# Reshaping a nanobody against an algal PBP domain

The target was a PBP domain-containing protein from Emiliania huxleyi.

Target sequence: LKLRAGGASFPAAMYRDITFAYSFLHPTTGGVDISYHSVGSSAGKRWIVDGSRRCDGARPCVTLDWAASDSLLTESDYAAYPDLRMFPTMAGAVVPIFNLPGFREGEDLLLTPALVSKVFRGAVTHWDDPEIVSINPHLALPSARIVLCVRADGSGTTEIFKKALSAFEPEFAERVGASSNAKWGPTNVTRRRLNSGVASFVAHTPFALGYSVLAEARNAGLPFATL

Starting nanobody, numbered sequentially along the chain: EVQLVESGGGLVQAGGSLRLFCAASGFTIGNYWIAWLRQAPGKRREWVALILTDGDTYYADSVKDRFTISRDNAKNTVSLQMNSLKPEDTAIYFCARIRLGIADLWGQGTQVTVSS

Co-folded model of the target and the binder:
């Protein structure tokens, strides 16, 4: 029996470990083979409900038995597909991740949610901006432009991040809003797919700032800001 | 044993030039990002220049067009050519090995003093 799953990248490593351990522990039952495809929350939500769609030319093209999402189904989703159920499986934080060359191990970068909002909407553009420096008086912040990286794909991680920023800064709520989409207003941003794609970009780009889930930041060995 | 050692510091008049060297032992310098930082008396340490493994370079605005970072893989060194020196460039200069934005190895530093 094969079960196919897909969705958010946040839980992907844990789900792969759990499904591997399950198959190892039950070798004599004829085995249940469970695969999880990290395709993003929006794709996971769409694919769990579209079981009748033909898989012509699309990648990935799968009918899912279960999906994972960082964000909830809407009331209209439940109205259209009344047999769907969501269960919480794990929790984590969405954190700003960065690459500031010369940052010492043990140093902390403090970014308030309001300040993060200003950065992601383009109001604060440099690492040595007075607002950043004033709350980090002990750090040697570079005179360099912040290289922003956001998700390219529809993402529950993005929705969580935007909701938090909108809650702490009204202008962010007005200009950008709270959604899973990749729209960030007029801010010049680099886009990467999945939490791992954002983490990889930040790891290889000096002066970069992105966001991801805490588990991904720890797995990648990246520093993340304290809010 | 893994270490970085800076050299080439000294006293120079404003408008002059110096070349600093950062020598690596116990590892291949070209496999890492290498940064130059500096710290003046009573000031915070500040980033000056960076060279990536692919050879791309970055500079602080205060030194752009005056300083040049380069790598010599055969000698296992990174150097900082400092031209048109100003009194405000007076500092202890450090090189650092950078991994994922974090300096995990530092040199002892070399003093650069620019007199007016």
């Amino acid at each position: 029996l094969k079960l196919r799953a897909g969705g958010a990248s946040f839980p992907a490593a844990m789900y792969r470990d759990i499904t591997f351990a399950y198959s190892f522990l039950h070798p004599t039952t004829g085995g249940v083979d469970i695969s999880y495809h990290s395709v993003g929350s929006s794709a996971g939500k769409r694919w769990i409900v579209d079981g009748s769609r033909r898989c012509d030319g699309a990648r990935p093209c799968v009918t899912l038995d279960w999906a994972a999402s960082d964000s909830l189904l809407t009331e209209s989703d439940y109205a259209a597909y009344p047999d769907l159920r969501m269960f919480p499986t794990m929790a984590g934080a969405v954190v700003p991740i960065f690459n500031l060359p010369g940052f010492r191990e043990g140093e902390d970068l403090l970014l308030t949610p309001a300040l993060v909002s200003k950065v992601f909407r383009g109001a604060v553009t440099h690492w040595d901006d007075p607002e950043i420096v004033s709350i980090n008086p002990h750090l040697a912040l570079p005179s360099a432009r912040i290289v922003l990286c956001v998700r390219a794909d529809g993402s529950g991680t993005t929705e969580i991040f935007k909701k938090a920023l909108s809650a702490f800064e009204p202008e962010f709520a007005e200009r950008v809003g709270a959604s899973s989409n990749a729209k960030w207003g007029p801010t010049n941003v680099t886009r990467r797919r999945l939490n791992s794609g954002v983490a990889s970009f930040v790891a290889h780009t000096p002066f970069a700032l992105g966001y991801s889930v805490l588990a991904e930041a720890r797995n990648a060995g990246l520093p993340f800001a304290t809010l | 044993e893994v270490q970085l050692v800076e050299s080439g510091g000294g006293l120079v008049q404003a408008g002059g030039s110096l070349r600093l060297f950062c020598a690596a032992s116990g590892f291949t310098i070209g496999n890492y990002w290498i940064a130059w930082l500096r710290q003046a008396p009573g000031k915070r340490r500040e980033w000056v220049a960076l060279i990536l493994t692919d050879g791309d370079t970055y500079y602080a605005d205060s030194v752009k067009d005056r300083f040049t970072i380069s790598r010599d893989n055969a000698k296992n060194t990174v150097s900082l050519q400092m031209n048109s020196l100003k009194p405000e460039d007076t500092a202890i200069y450090f090189c650092a090995r950078i991994r994922l934005g974090i300096a995990d190895l530092w040199g002892q530093g070399t003093q650069v003093t620019v007199s007016s």

All structures and binding outcomes here came from computational prediction, and none was measured.

## Step 1: I102Y

The first replacement put tyrosine at the binder's Ile102, a CDR3 residue lying against the target's Arg104, Glu105 and Pro223. With I102Y included, the binder was predicted to fall far short of its parent, the starting design. No reliable bound arrangement emerged, though the larger ring may have been hard to accommodate. Ile102 stayed.

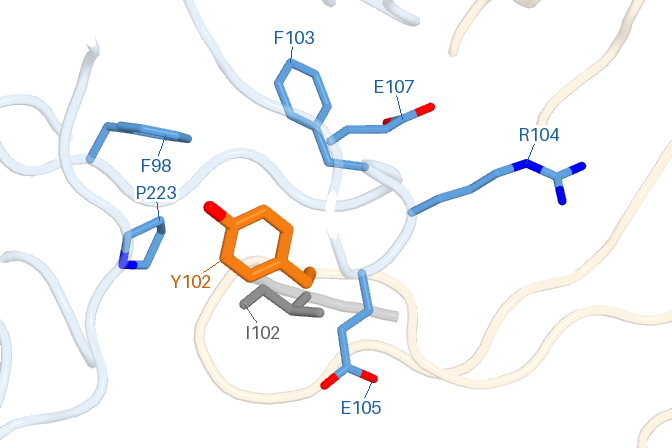
I102Y, with the old side chain in gray, the new one in orange, and target residues including Arg104, Glu105 and Pro223 in blue. In every panel, a dashed line is a polar contact in that particular model; the discussion ignores those that don't recur across predictions.

## Step 2: L50W

L50W enlarged the binder's Leu50, which touched the target's Pro101 and Pro206 from CDR2. The modelled interaction lost much of its strength against the parent, and the replacement was dropped. The variant could not be placed with confidence; perhaps tryptophan lacked room among its existing neighbours.

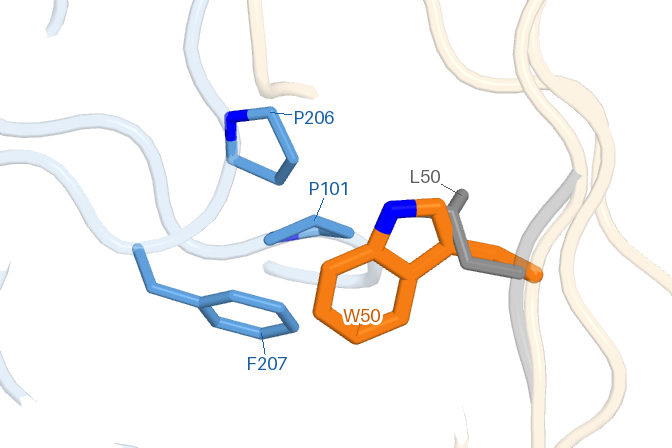
L50W beside the target's Pro101, Pro206 and Phe207.

## Step 3: L100G

In CDR3, L100G removed the side chain of Leu100, which rested on the target's Ala203, Gly221 and Leu222. Carrying it, the binder was expected to attach far less firmly, so the parent stood. There was no dependable complex to inspect, but glycine probably gave up those contacts and loosened the loop.

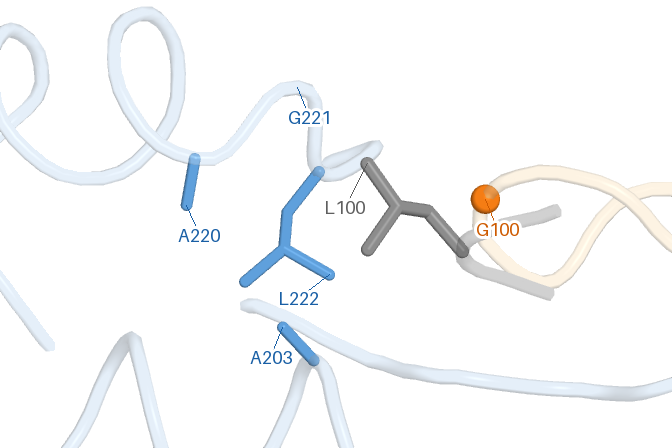
L100G near the target's Ala203, Gly221 and Leu222.

## Step 4: Y58G

Y58G stripped the ring from the binder's Tyr58, a CDR2 residue covering the target's Pro206 and Phe207. Introducing it sharply decreased predicted affinity, and tyrosine was kept. The binding geometry was uncertain. Aromatic rings pair well with proline and phenylalanine, so losing that surface was a plausible cause.

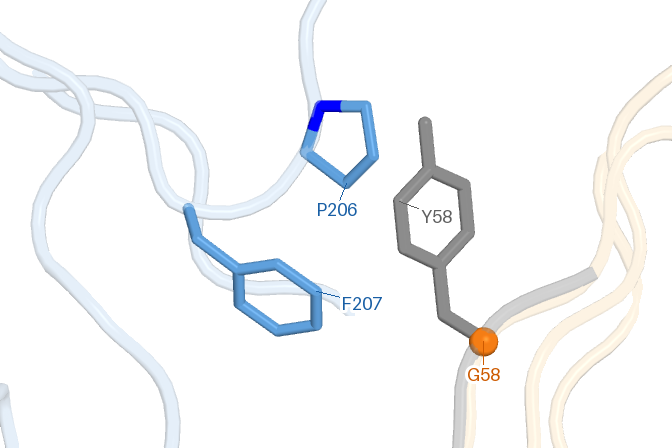
Y58G opposite the target's Pro206 and Phe207.

## Step 5: L50W and I98T

This step combined L50W with I98T in CDR3. The binder's Leu50 and Ile98 both touched the target's Pro101, and Leu50 also reached Pro206. With both replacements included, the binder was predicted to outbind the parent, and it became the new parent.

Trp50 spread across the target's Asn99, Leu100, Pro101, Pro206 and Phe207, while Thr98 only grazed Gly102. The binder's framework joined in: Leu37 met the target's Gly102, Arg45 hydrogen-bonded to that glycine's backbone, and Trp47 reached Pro101. The binder's Gly101 lost its backbone hydrogen bond with the target's Phe103.

Since L50W alone had fared badly, its value depended on position 98. The smaller threonine may have let the target's Pro101 loop settle against the tryptophan. I98T was never tried alone.

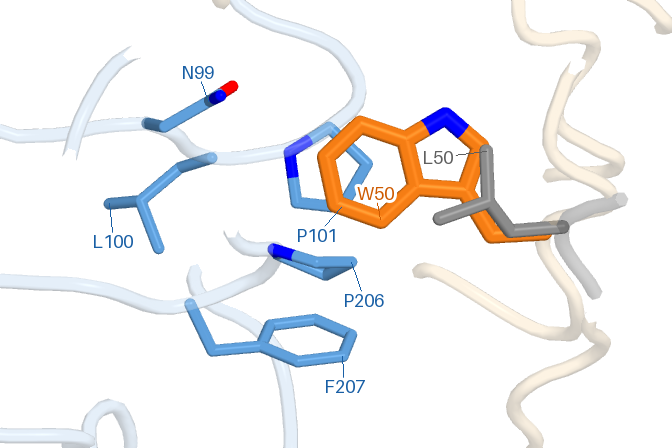
L50W among the target's Asn99, Leu100, Pro101, Pro206 and Phe207.

## Step 6: W50L and G101N

W50L returned the broadly contacting Trp50 to leucine, while G101N added a side chain to the binder's Gly101, whose backbone hydrogen-bonded to the target's Asn99. The computed interaction was far weaker than the parent's, and neither replacement was kept.

Asn101 touched the target's Phe98, Leu100, Phe103 and Pro223 and made backbone hydrogen bonds with Gly102 and Phe103. However, Leu50 reached only Pro101 and Pro206, and the framework contacts gained in step 5 vanished. Those losses may have outweighed the gains, though either replacement could have contributed.

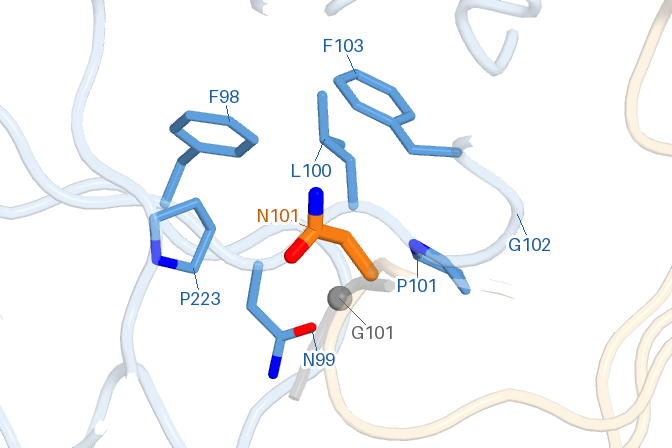
G101N with the target's Phe98 to Phe103 stretch and Pro223.

## Step 7: G101W and A103V

G101W and A103V enlarged two small CDR3 residues. Gly101 bonded to the target's Asn99, while Ala103 sat against the target's Gly102 and paired backbones with Phe103. Carrying both, the binder was predicted to attach much less firmly, and the pair was discarded. No trustworthy placement resulted. Extra bulk at either position may have held the backbones apart.

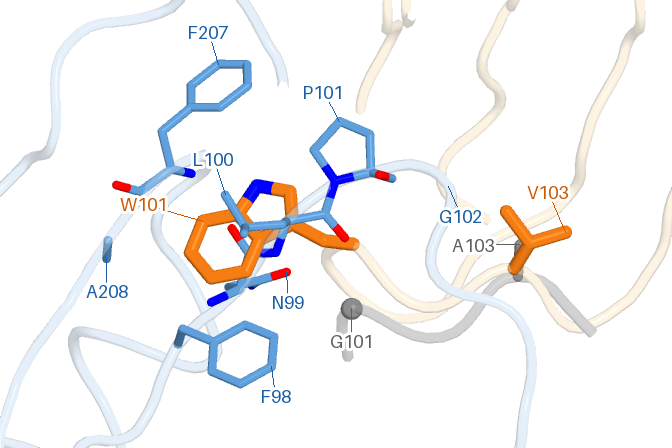
G101W and A103V near the target's Phe98 to Gly102 stretch and Phe207.

## Step 8: I102Y

I102Y returned in the current parent, where the binder's Ile102 touched only the target's Pro223. Introducing it decreased predicted affinity, so isoleucine remained. Tyr102 kept Pro223 and added the target's Phe103, so the contacts did not explain the decline.

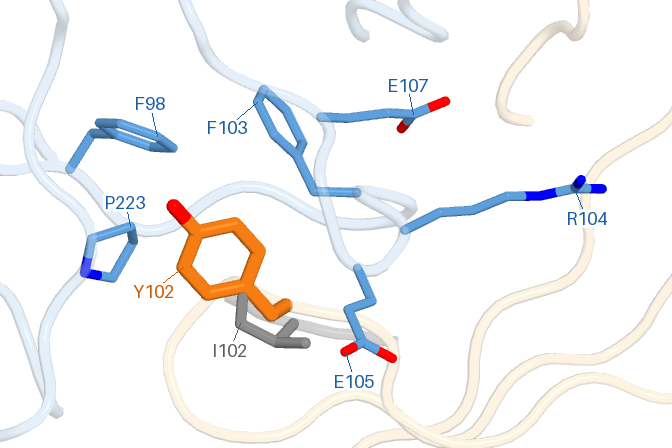
I102Y beside target residues including Phe103 and Pro223.

## Step 9: A35D

A35D placed an acidic side chain at the binder's Ala35, a CDR1 residue that just brushed the target's Pro101. With it included, the binder was expected to underperform the parent by a wide margin, and Ala35 was retained. No convincing complex formed in the model. Aspartate probably paid a price for leaving water without gaining a charged partner.

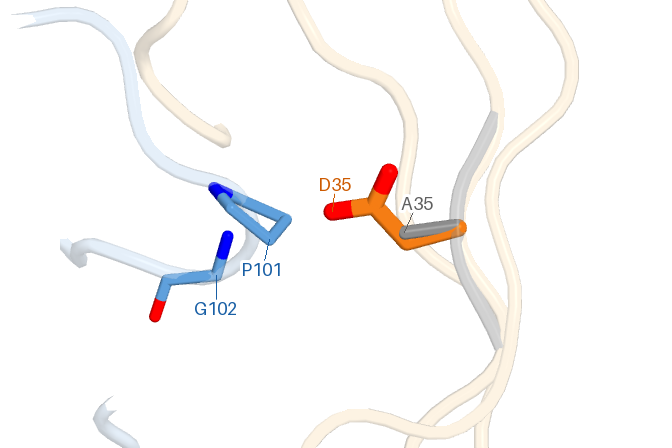
A35D near the target's Pro101 and Gly102.

## Step 10: Y58V

Y58V put valine where the binder's Tyr58 still leaned on the target's Pro206 and Phe207. The predicted interaction lost a great deal of strength, and the parent stood. The variant's position was again uncertain. Together with Y58G, this suggested that a small side chain, even a hydrophobic one, could not supply the ring's reach and flat face.

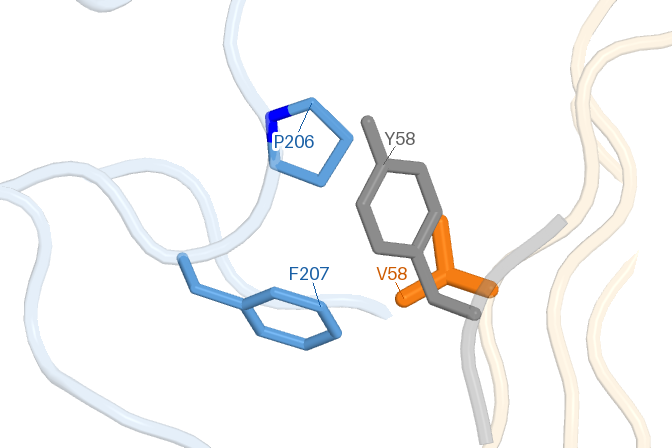
Y58V facing the target's Pro206 and Phe207.

## Step 11: L52I

L52I exchanged the binder's Leu52, a CDR2 residue touching the target's Pro206, for its isomer. Carrying it, the binder was predicted to attach more firmly and became the parent. Ile52 touched the same proline, while the binder's Ala103 lost its packing against the target's Gly102. The contacts offered no clear explanation, though branching nearer the backbone may have improved the fit.

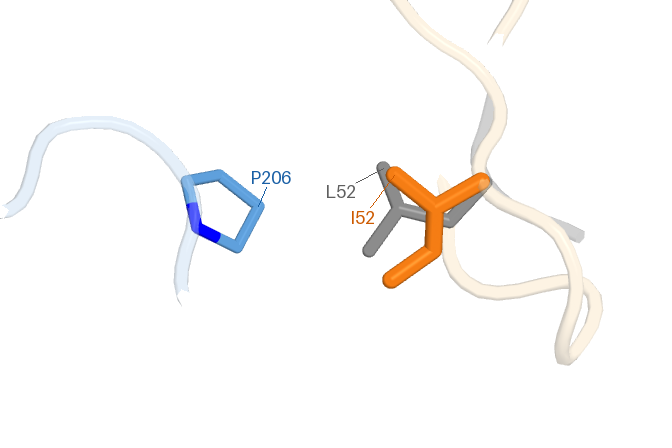
L52I next to the target's Pro206.

## Step 12: W50L and G101N

W50L and G101N were repeated with Ile52 in place. The binder's Trp50 still bridged the target's Pro101 and Pro206 regions, and its Gly101 still bonded to Asn99. Introducing the pair greatly decreased computed affinity, and it was set aside.

Asn101 hydrogen-bonded to the target backbone at Leu100, Gly102 and Phe103, but Leu50 again reached only the prolines. The binder's Leu37, Arg44 and Trp47 lost their packing against the target's Gly102, Pro137 and Pro101, respectively. New hydrogen bonds apparently could not offset the lost packing, although the two replacements' effects remained entangled.

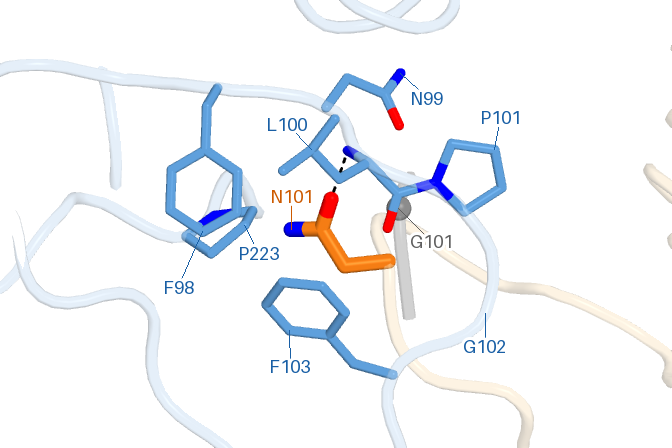
G101N among target residues including Asn99, Leu100, Gly102 and Phe103.

## Step 13: I52T

I52T made the binder's Ile52, resting on the target's Pro206, smaller and more polar. With it included, the binder was predicted to trail the parent badly, so Ile52 stayed.

Thr52 hardly reached Pro206, and the binder's Trp33 lost contact with the target's Asn99. The binder's Asp61 bonded to the target's Ser143 through its side chain instead of its backbone. Threonine branches as isoleucine does, so the missing ingredient was probably nonpolar bulk.

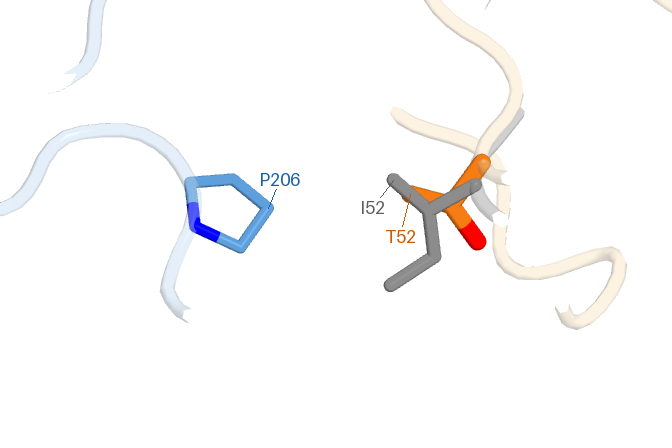
I52T beside the target's Pro206.

## Step 14: L100K

L100K put lysine at the binder's Leu100, which lay against the target's Ala203, Gly221 and Leu222. The modelled interaction gained strength over the parent, and the replacement was kept.

Lys100 held on to Ala203 and traded the other contacts for a hydrogen bond to the backbone of the target's Ala220. The binder's Ala103 also regained its contact with the target's Gly102. Lysine likely suited this spot because its long carbon stem could pack, unlike glycine, while its tip could donate a hydrogen bond.

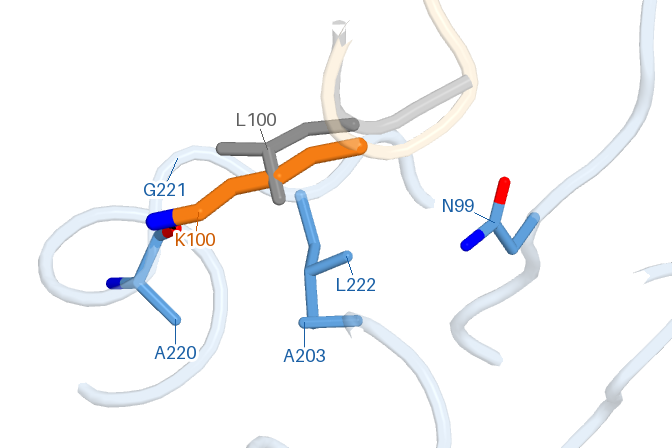
L100K near the target's Ala203, Ala220, Gly221 and Leu222.

## What this target wants from a binder

The best design carried L50W, L52I, I98T and L100K, and was predicted to bind far better than the start, in a confidently modelled complex.

Final sequence: EVQLVESGGGLVQAGGSLRLFCAASGFTIGNYWIAWLRQAPGKRREWVAWIITDGDTYYADSVKDRFTISRDNAKNTVSLQMNSLKPEDTAIYFCARTRKGIADLWGQGTQVTVSS

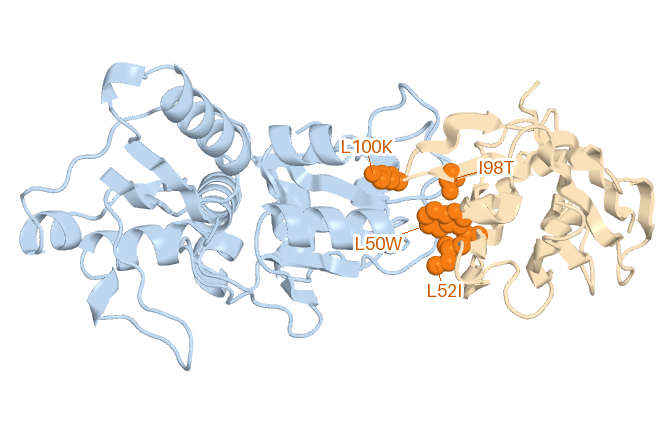
The final complex, with the target in pale blue, the binder in pale orange, and side chains that differ from the start as orange spheres.

The predictions favored broad nonpolar coverage of the target's Pro101, Pro206 and Phe207. On the binder, that meant tryptophan at 50 paired with threonine at 98, isoleucine at 52 and an aromatic ring at 58. Trp33, Trp47 and a salt bridge from Arg45 to the target's Glu107 also lined the interface, but were never varied.

In CDR3, they favored a long side chain with a hydrogen-bonding tip at 100, isoleucine over tyrosine at 102, and small residues at 101 and 103, although those last two were changed only in combinations. They disfavored aspartate at 35, threonine at 52, shrinking 58 or 100, and installing Trp50 while Ile98 remained.